# Reading the interface between a minibinder and a DUF3368 protein

The starting design is a 91-residue minibinder with four helices, set against an archaeal DUF3368 domain-containing protein. All structures and effects described here are computed by a structural model and remain unverified by experiment.

Target sequence: MGPEVKAVADSGPIIHLREIGALKALGIFKIIIPPAVNEEIRGRPPKAAVNAGFDNNLAQILQNEFELALAESQCIALAKAQSIRLFLTDGLDARTTAKEMGLEPHGTVGILLKAYRKRVFSKKETIELVKKLKTHSTRYITSDITNYTVEEIMKT

Starting binder sequence: SNITAAEIARLLLEVLRALLALTDDPKTRKDIRKNMRRVRKLLRAAEKSDNDAEFDDELRKIFKVARKLRKRARRQYKKANGFKAKVDDQF

Backbone model:
């Protein structure tokens, strides 16, 4: 129960946080990634432990029957095998499957809010980063979500 | 390392149980519970069997139904929860 909490990370949040210059938000977690995520982020990774300790047959079932990407399937299988509850991902199907399996998914927007609450960023910095995320997203974050998020930050 | 039919059945039960929590629609909930009973019966048979592969076809059929029930339950959840569901999908 130390100051750092373990999380399995998909590539999406890592890439999005890098794009907006907010990788230090991930410092609130002890990041663990499966091999498929490591391959996707090679060149500019955050500090992360690569772990292949998951059931490959479970990952195949997740990929084939739940129609998940390889990286997403390895993340969920890894989280289950290592008893890690937190799963960082922006993929809708991956989030849905994670919840069904008792995991706690968090997307890039949620990670920024958690980092704000842990005082990694000021209120003003966090609002700027959320707006930057909308500008740099591939249509993942809409204006209504951005406005809602800014309002939630302003209440604190 | 081969995941067994029993382990797959337990996974399906977790999924179906989560779908019950997602929807208030009586017909959808009835269909989910029906398939949970189907999976529990399969699980008991799989725990006694020496031939894991005999369950492959039934498991495949149940996965197909589970995917349809997931789509129904998620649609009902989105309709009932509006913007909150959108927040849940992105945070």
């Amino acid at each position: 129960m130390g100051p750092e909490v373990k999380a399995v990370a998909d590539s999406g949040p890592i890439i999005h946080l890098r794009e907006i210059g907010a990788l230090k938000a991930l410092g609130i977690f002890k990041i663990i990634i499966p091999p498929a995520v490591n391959e996707e982020i090679r060149g500019r990774p955050p500090k992360a432990a690569v772990n292949a300790g998951f059931d490959n047959n479970l990952a195949q079932i997740l990929q084939n029957e739940f129609e998940l990407a390889l990286a997403e399937s390895q993340c969920i299988a890894l989280a289950k095998a290592q008893s890690i509850r937190l799963f960082l991902t922006d993929g809708l199907d991956a989030r849905t499957t994670a919840k069904e399996m008792g995991l706690e998914p968090h997307g890039t927007v949620g990670i920024l809010l958690k980092a704000y609450r842990k005082r990694v960023f000021s209120k003003k910095e966090t609002i700027e980063l959320v707006k930057k995320l909308k500008t740099h997203s591939t249509r993942y974050i809409t204006s209504d979500i951005t406005n809602y998020t800014v309002e939630e930050i302003m209440k604190t | 390392s081969n995941i067994t039919a029993a382990e797959i059945a337990r996974l399906l039960l977790e999924v179906l149980r989560a779908l019950l929590a997602l929807t208030d629609d009586p017909k959808t909930r009835k269909d989910i519970r029906k398939n949970m009973r189907r999976v529990r019966k399969l699980l008991r048979a799989a725990e006694k069997s020496d031939n894991d592969a005999e369950f492959d076809d039934e498991l495949r059929k149940i996965f197909k139904v589970a995917r349809k029930l997931r789509k129904r339950a998620r649609r009902q959840y989105k309709k009932a929860n509006g913007f909150k569901a959108k927040v849940d999908d992105q945070f």

The binder's N-terminus and helices 1 and 3 cover a patch that includes target L58, I61, F66 and M101. Helix 4 and the C-terminus reach another around target V109, I145 and Y148. Residues belong to the binder unless marked as the target's. Each variant is made from, and compared with, the template, meaning the best design so far.

## Helices 1, 3 and 4

E14 forms a salt bridge with target K80, and the backbone of D88 hydrogen-bonds to target R95 and K99. If the starting design acquires E14Q and D88E, which way does binding move?

Prediction: Upward, most likely, and this variant becomes the template. Q14 rests against target M101 and hydrogen-bonds to its backbone, while E88 keeps the link to target R95. A neutral amide can donate a hydrogen bond where a carboxylate cannot, which may help, though either mutation could be responsible.

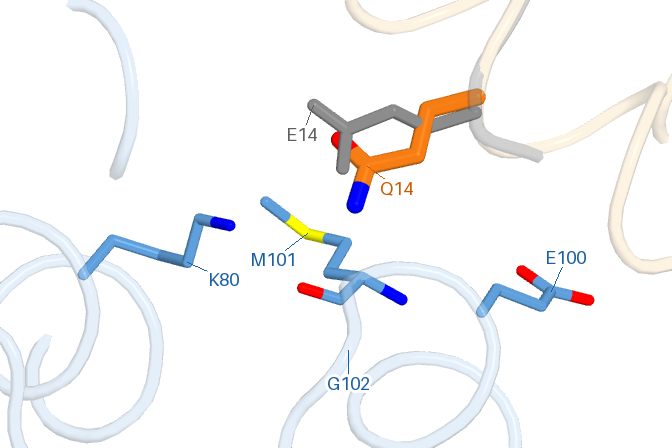
E14Q near target K80, E100 and M101, with the old side chain gray, the new one orange and target residues blue. Dashes in these pictures mark polar contacts in a single prediction; the description keeps to bonds found in a majority of the models.

F63 lies against target I61, E65 and F66, and F83 against target D144, I145 and Y148. Would F63W with F83Q strengthen the grip?

Prediction: No, it weakens it greatly. W63 keeps the same partners, but Q83 only grazes target D144, and nearby K86 loses several contacts. Removing the nonpolar ring from helix 4 is the likelier cause.

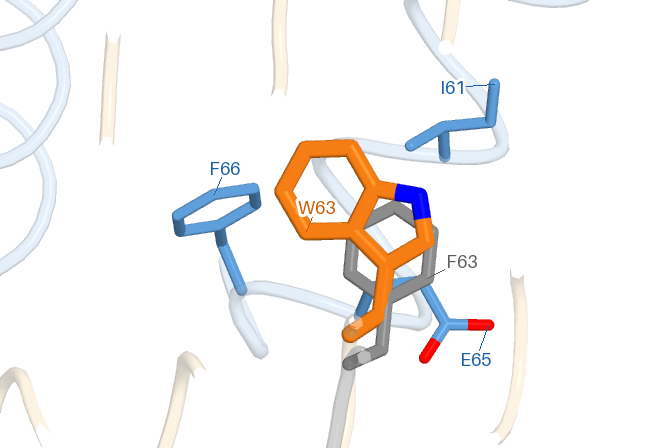
F63W beside target I61, E65 and F66.

R44 has no lasting target contact, and V87 touches target I145 and Y148. F91 nestles among target V109, L113, Y148 and T149, its backbone hydrogen-bonded to target G107 and G110. What is the binding consequence of R44K, V87I and F91V?

Prediction: Essentially unaltered binding, so the template stays. I87 keeps its neighbors. V91 retains the backbone bonds, but its side chain reaches only target V109, suggesting that the terminal ring is dispensable here.

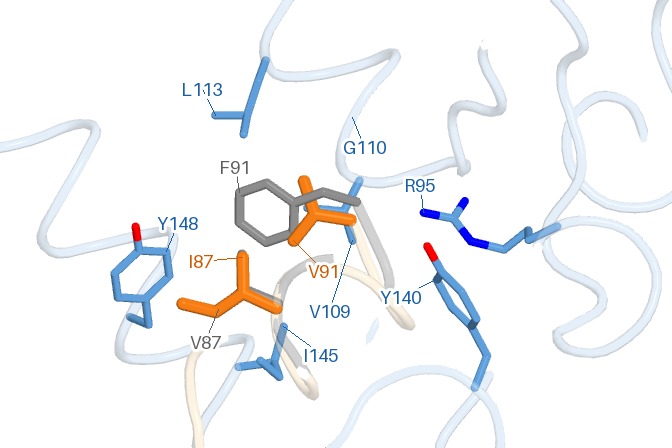
F91V and V87I near target V109, L113, I145 and Y148.

R67 forms a salt bridge with target E65, Q90 touches target I145, and F91 contacts the surface around target V109. Do R67T, Q90N and F91G tend to improve or spoil binding?

Prediction: They tend to spoil it. T67 gives up the salt bridge, N90 still touches target I145, and G91 keeps only the backbone bond to target G107. Lost charge pairing and a more flexible terminus may both contribute.

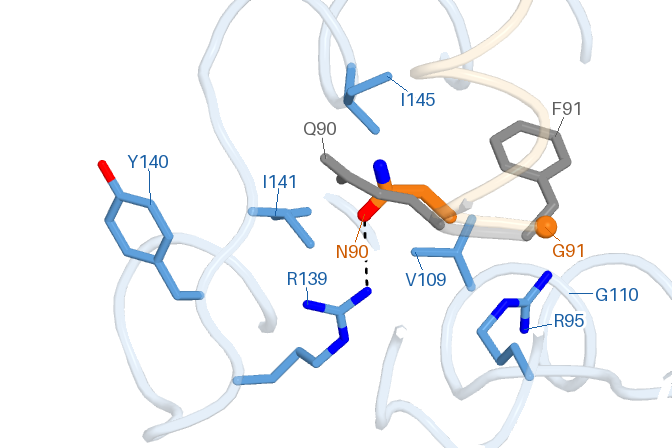
F91G and Q90N near target V109, G110, Y140 and I145.

R74 pairs with target D93 and leans on target T96, while the backbone of E88 bonds to target R95. Do R74P and E88D make a better or a worse binder?

Prediction: A worse binder. The pose shifts, P74 makes no lasting contact, and D88 bonds to target Y148 instead. Proline lacks the amide hydrogen that a helix needs, so it may disturb helix 3 as well as removing a charge.

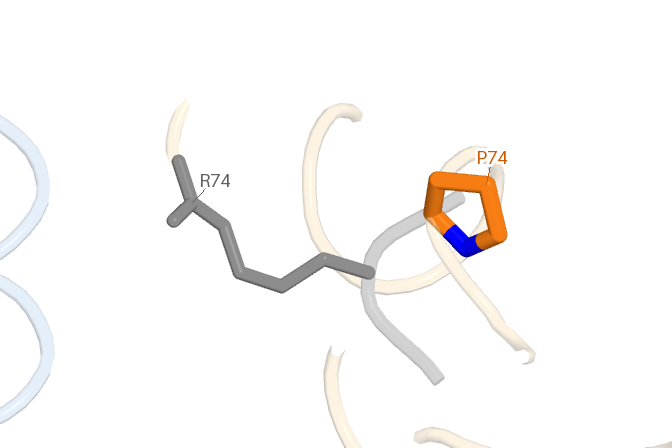
R74P, with the old binder laid onto the new pose and no target residue close enough to draw.

L11 rests on target M101, and R67 pairs with target E65. If the template acquires L11K and R67S, where does binding go?

Prediction: Downward, most likely. K11 lies against target L58 and M101, and S67 touches target F66 but forms no salt bridge. A charge among nonpolar neighbors is a plausible cost, as is the lost arginine.

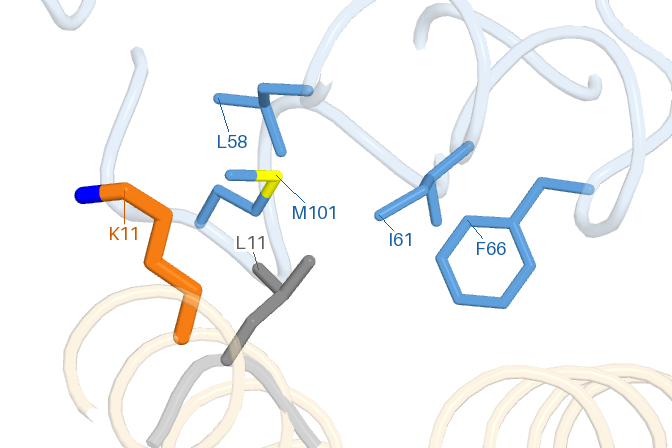
L11K among target L58, I61, F66 and M101.

Q14 bonds to the backbone of target M101, and F83 covers target D144, I145 and Y148. Would Q14L with F83Y tighten the hold?

Prediction: No, it loosens it greatly. L14 touches target M101 but cannot make the hydrogen bond. Y83 bonds to the backbone of target D144 yet loses target I145, and K86 loses its bond to target T142. The added hydroxyl may unsettle helix 4.

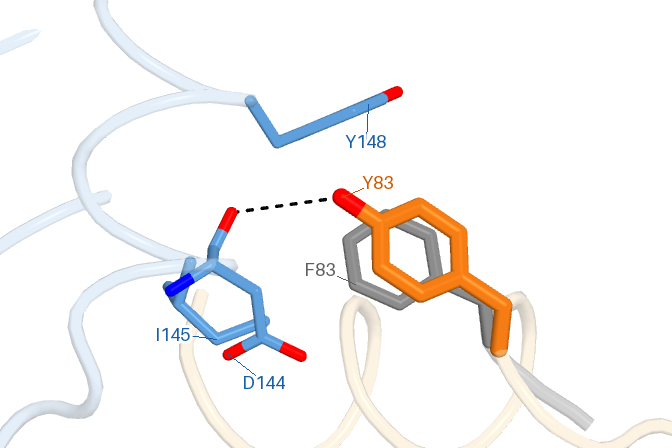
F83Y beside target D144, I145 and Y148.

A18 touches target E100, E88 bonds through its backbone to target R95, and F91 sits near target L113 and T149. What follows from A18Q, E88R and F91Y?

Prediction: Sharply reduced binding. Q18 and R88 keep their partners, while Y91 bonds to target T149 but loses target Y148 and the bond to target G110. Arginine near target R95 and K99 could be repelled, although the contacts do not single out a cause.

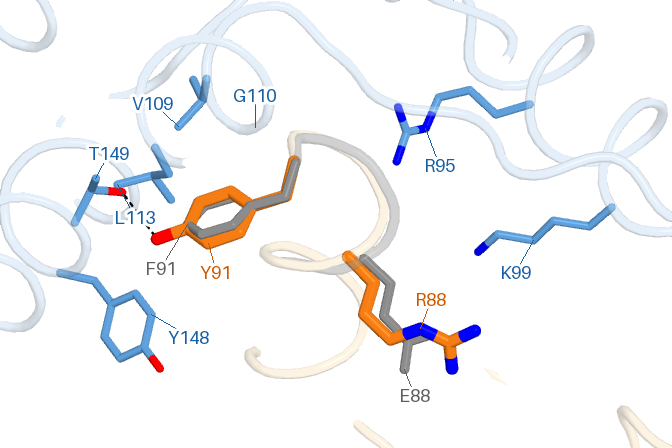
F91Y and E88R near target R95, K99, L113 and T149.

Q14 meets target M101, F63 meets target I61, E65 and F66, and E88 meets target R95. Do Q14E, F63A and E88P improve or spoil binding?

Prediction: They spoil it badly. The model cannot place this binder reliably, so there are no contacts to interpret. Removing a large side chain and putting proline into helix 4 are both plausible causes.

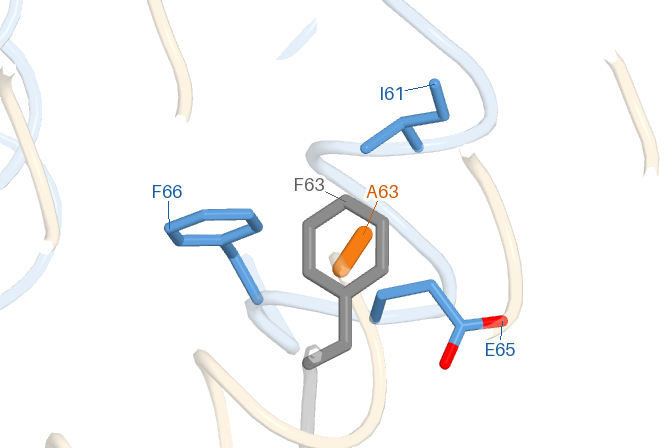
F63A with target I61, E65 and F66.

L11 touches target M101 and Q90 touches target I145, while K86 bonds to target T142 and pairs with target D144. Is the binder better or worse with L11Y, K86Q and Q90N?

Prediction: Worse. Y11 extends to target L58 and K80, N90 bonds to target R139, and Q86 loses the salt bridge. The added contacts bring no net benefit, perhaps because tyrosine fits poorly at position 11.

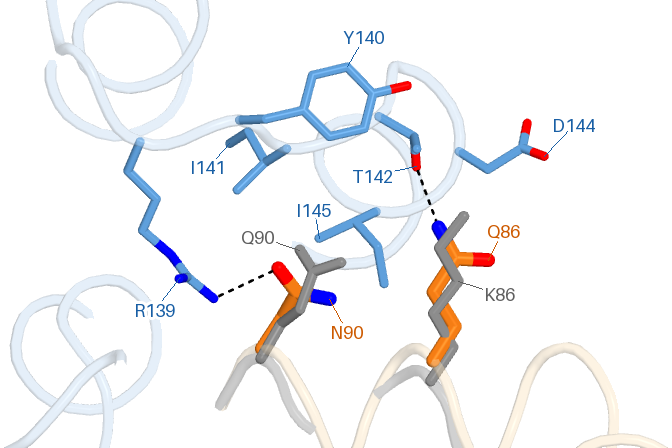
Q90N and K86Q near target R139, T142, D144 and I145.

## The chain ends and their neighboring helices

I3 lies against target N57, L58 and I61, whereas Q90 touches only target I145. With I3W and Q90Y, which way does binding move?

Prediction: Upward, most likely, and both mutations enter the template. W3 keeps the old partners and adds a hydrogen bond to target D55. Y90 spreads over target V109, Y140, I141 and I145 and bonds to the backbone of target Y140. Each ring seems to combine broad packing with a polar anchor, though their shares cannot be separated.

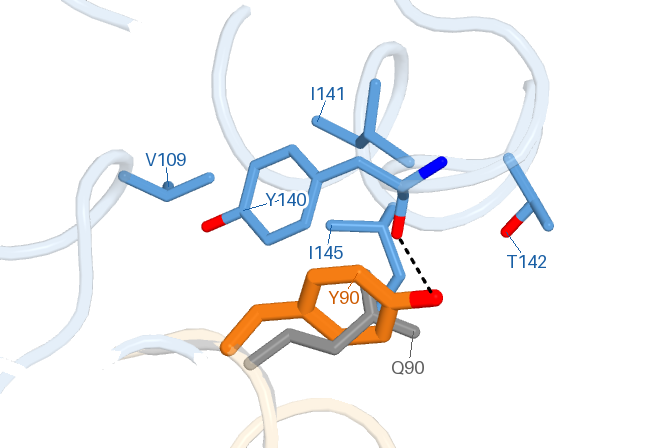
Q90Y among target V109, Y140, I141 and I145.

R60 has no lasting target contact, F63 now touches target E65 and F66, and F91 lies around target V109 and L113. Would R60Y, F63K and F91I strengthen the grip?

Prediction: No, binding stays roughly where it was, and the template is unchanged. Y60 stays out of contact, K63 forms a salt bridge with target E65, and I91 keeps only backbone bonds to target H106 and G107. Charge pairing may compensate for the lost ring at position 63.

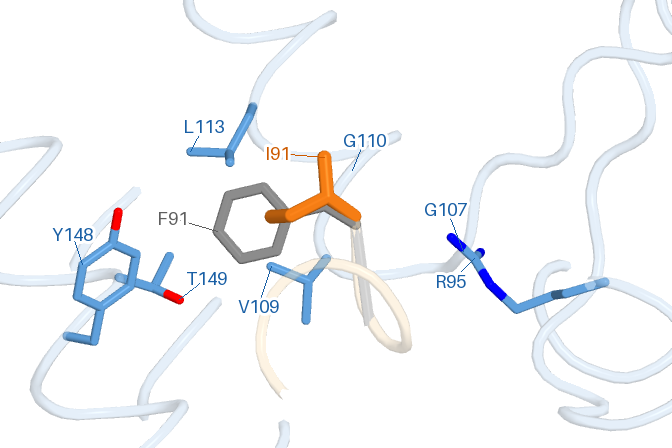
F91I near target G107, V109, L113 and Y148.

W3 spans target D55, N57, L58 and I61, V87 touches target Y148, and F91 bonds to target H106 and G107. What is the consequence of W3I, V87K and F91V?

Prediction: Greatly reduced binding. I3 loses target I61, K87 still touches target Y148, and V91 only skims target R95 and H106. Since V91 is tolerated in an earlier variant, suspicion falls on the lost tryptophan or the new charge at position 87.

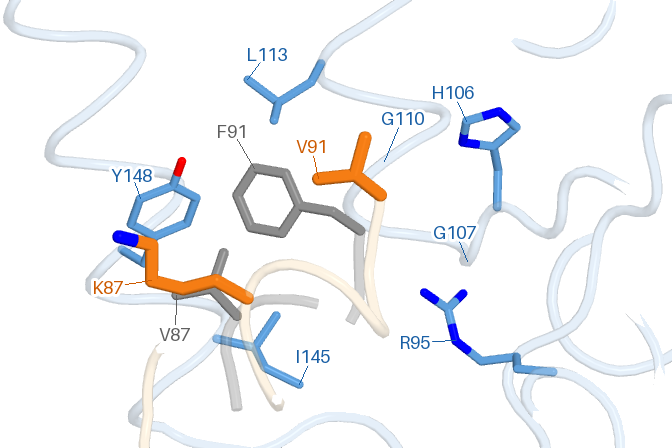
F91V and V87K near target R95, H106, I145 and Y148.

L11 now contacts target F66 and M101, and F83 covers target D144, I145 and Y148. Do L11N and F83Y tend to improve or spoil binding?

Prediction: They spoil it severely. N11 bonds to target K80 but leaves target F66, and Y83 has no lasting contact. Both mutations add polarity where nonpolar packing appears to matter.

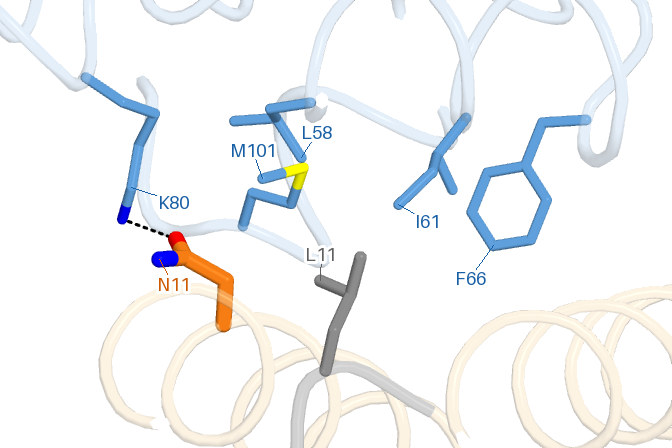
L11N near target L58, F66, K80 and M101.

Neither R44 nor A66 makes lasting contact with the target, while F91 touches target V109, L113, Y148 and T149. Do R44K, A66L and F91V give a better or a worse binder?

Prediction: A better binder, and all three mutations join the template. K44 stays out of contact, V91 keeps the backbone bonds to target H106 and G107, and L66 reaches target F66. R44K and F91V also appear in an earlier variant with no net effect, so the new leucine contact is the likeliest explanation, though it is never tested alone.

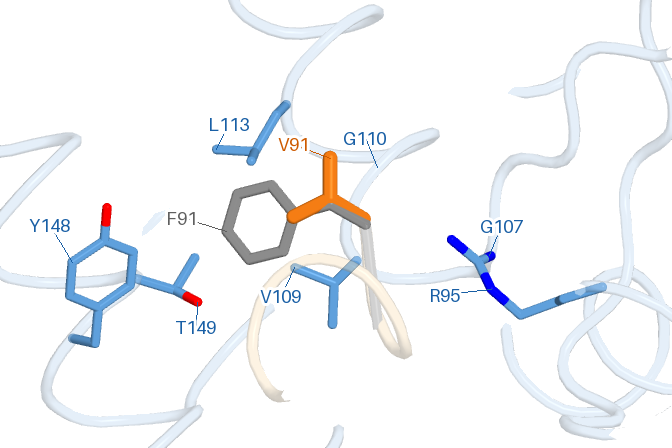
F91V near target G107, V109, L113 and Y148.

L11 rests on target M101, and L66 on target F66. If the template acquires L11I and L66M, where does binding go?

Prediction: Downward, most likely. Both keep their partners, and I11 adds target F66, so the contacts do not explain the decline. Isoleucine's lower helix preference or methionine's flexibility might.

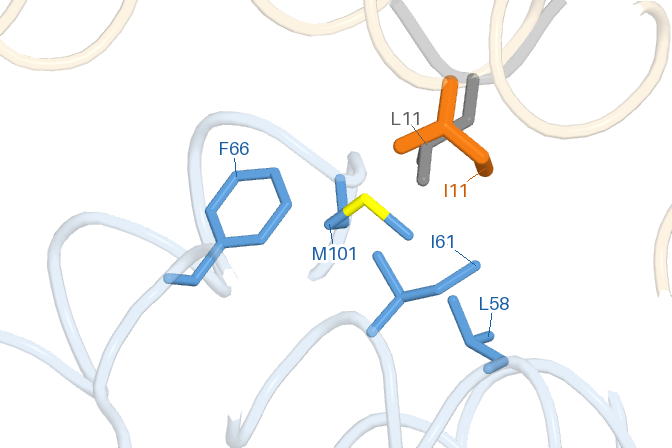
L11I among target L58, I61, F66 and M101.

The backbone of S1 bonds to target N57, F63 touches target I61 and E65, and K86 engages target T142, D144 and I145. Would S1N, F63W and K86L strengthen the grip?

Prediction: No, binding stays about level, and the template stands. N1 reaches target I61 and W63 reaches target F66, while L86 keeps only target I145 and L66 loses its contact. Gains and losses may cancel.

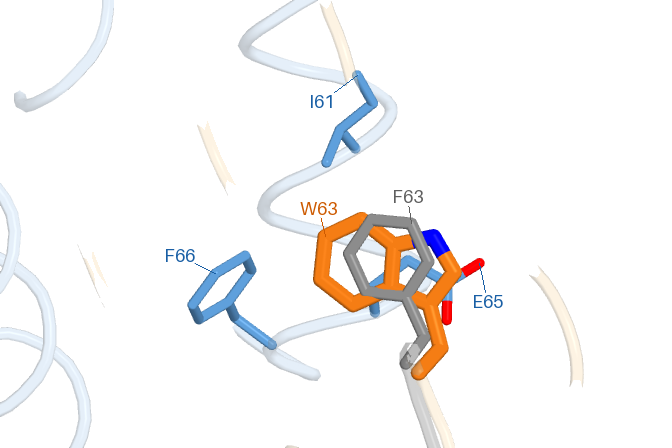
F63W against target I61, E65 and F66.

## The whole interface

The best design carries I3W, E14Q, R44K, A66L, D88E, Q90Y and F91V. It is predicted to bind far better than the starting design, and its interface is modelled with confidence.

Final binder sequence: SNWTAAEIARLLLQVLRALLALTDDPKTRKDIRKNMRRVRKLLKAAEKSDNDAEFDDELRKIFKVLRKLRKRARRQYKKANGFKAKVEDYV

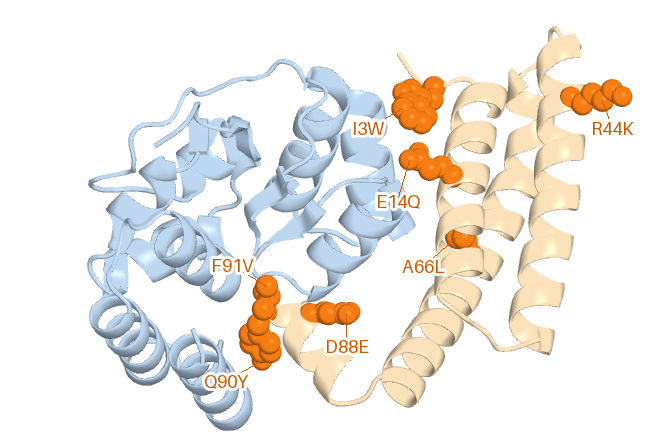
The final complex, with the target pale blue, the binder pale orange and side chains that differ from the start shown as orange spheres.

Because mutations always come in groups, the preferences at single positions are inferences. Along target D55 to F66 and around target M101, the predictions favor tryptophan at binder position 3, leucine at 11 and 66, and glutamine at 14. They also favor keeping R67 opposite target E65 and R74 near target T96, while R70 pairs with target E100.

Around target V109, I145 and Y148, they favor phenylalanine at 83, a small branched nonpolar residue at 87, glutamate at 88 and tyrosine at 90. Position 91 seems to serve mainly through its backbone, so valine suffices. Position 63 can accommodate an aromatic ring or lysine, and 86 can tolerate leucine.

The predictions argue against proline in helices 3 and 4, short polar residues at 67, positive charge at 87 or 88, and glycine or tyrosine at 91. Above all, they favor leaving L11 and F83 in place, since every variant that replaces either is predicted to bind less well.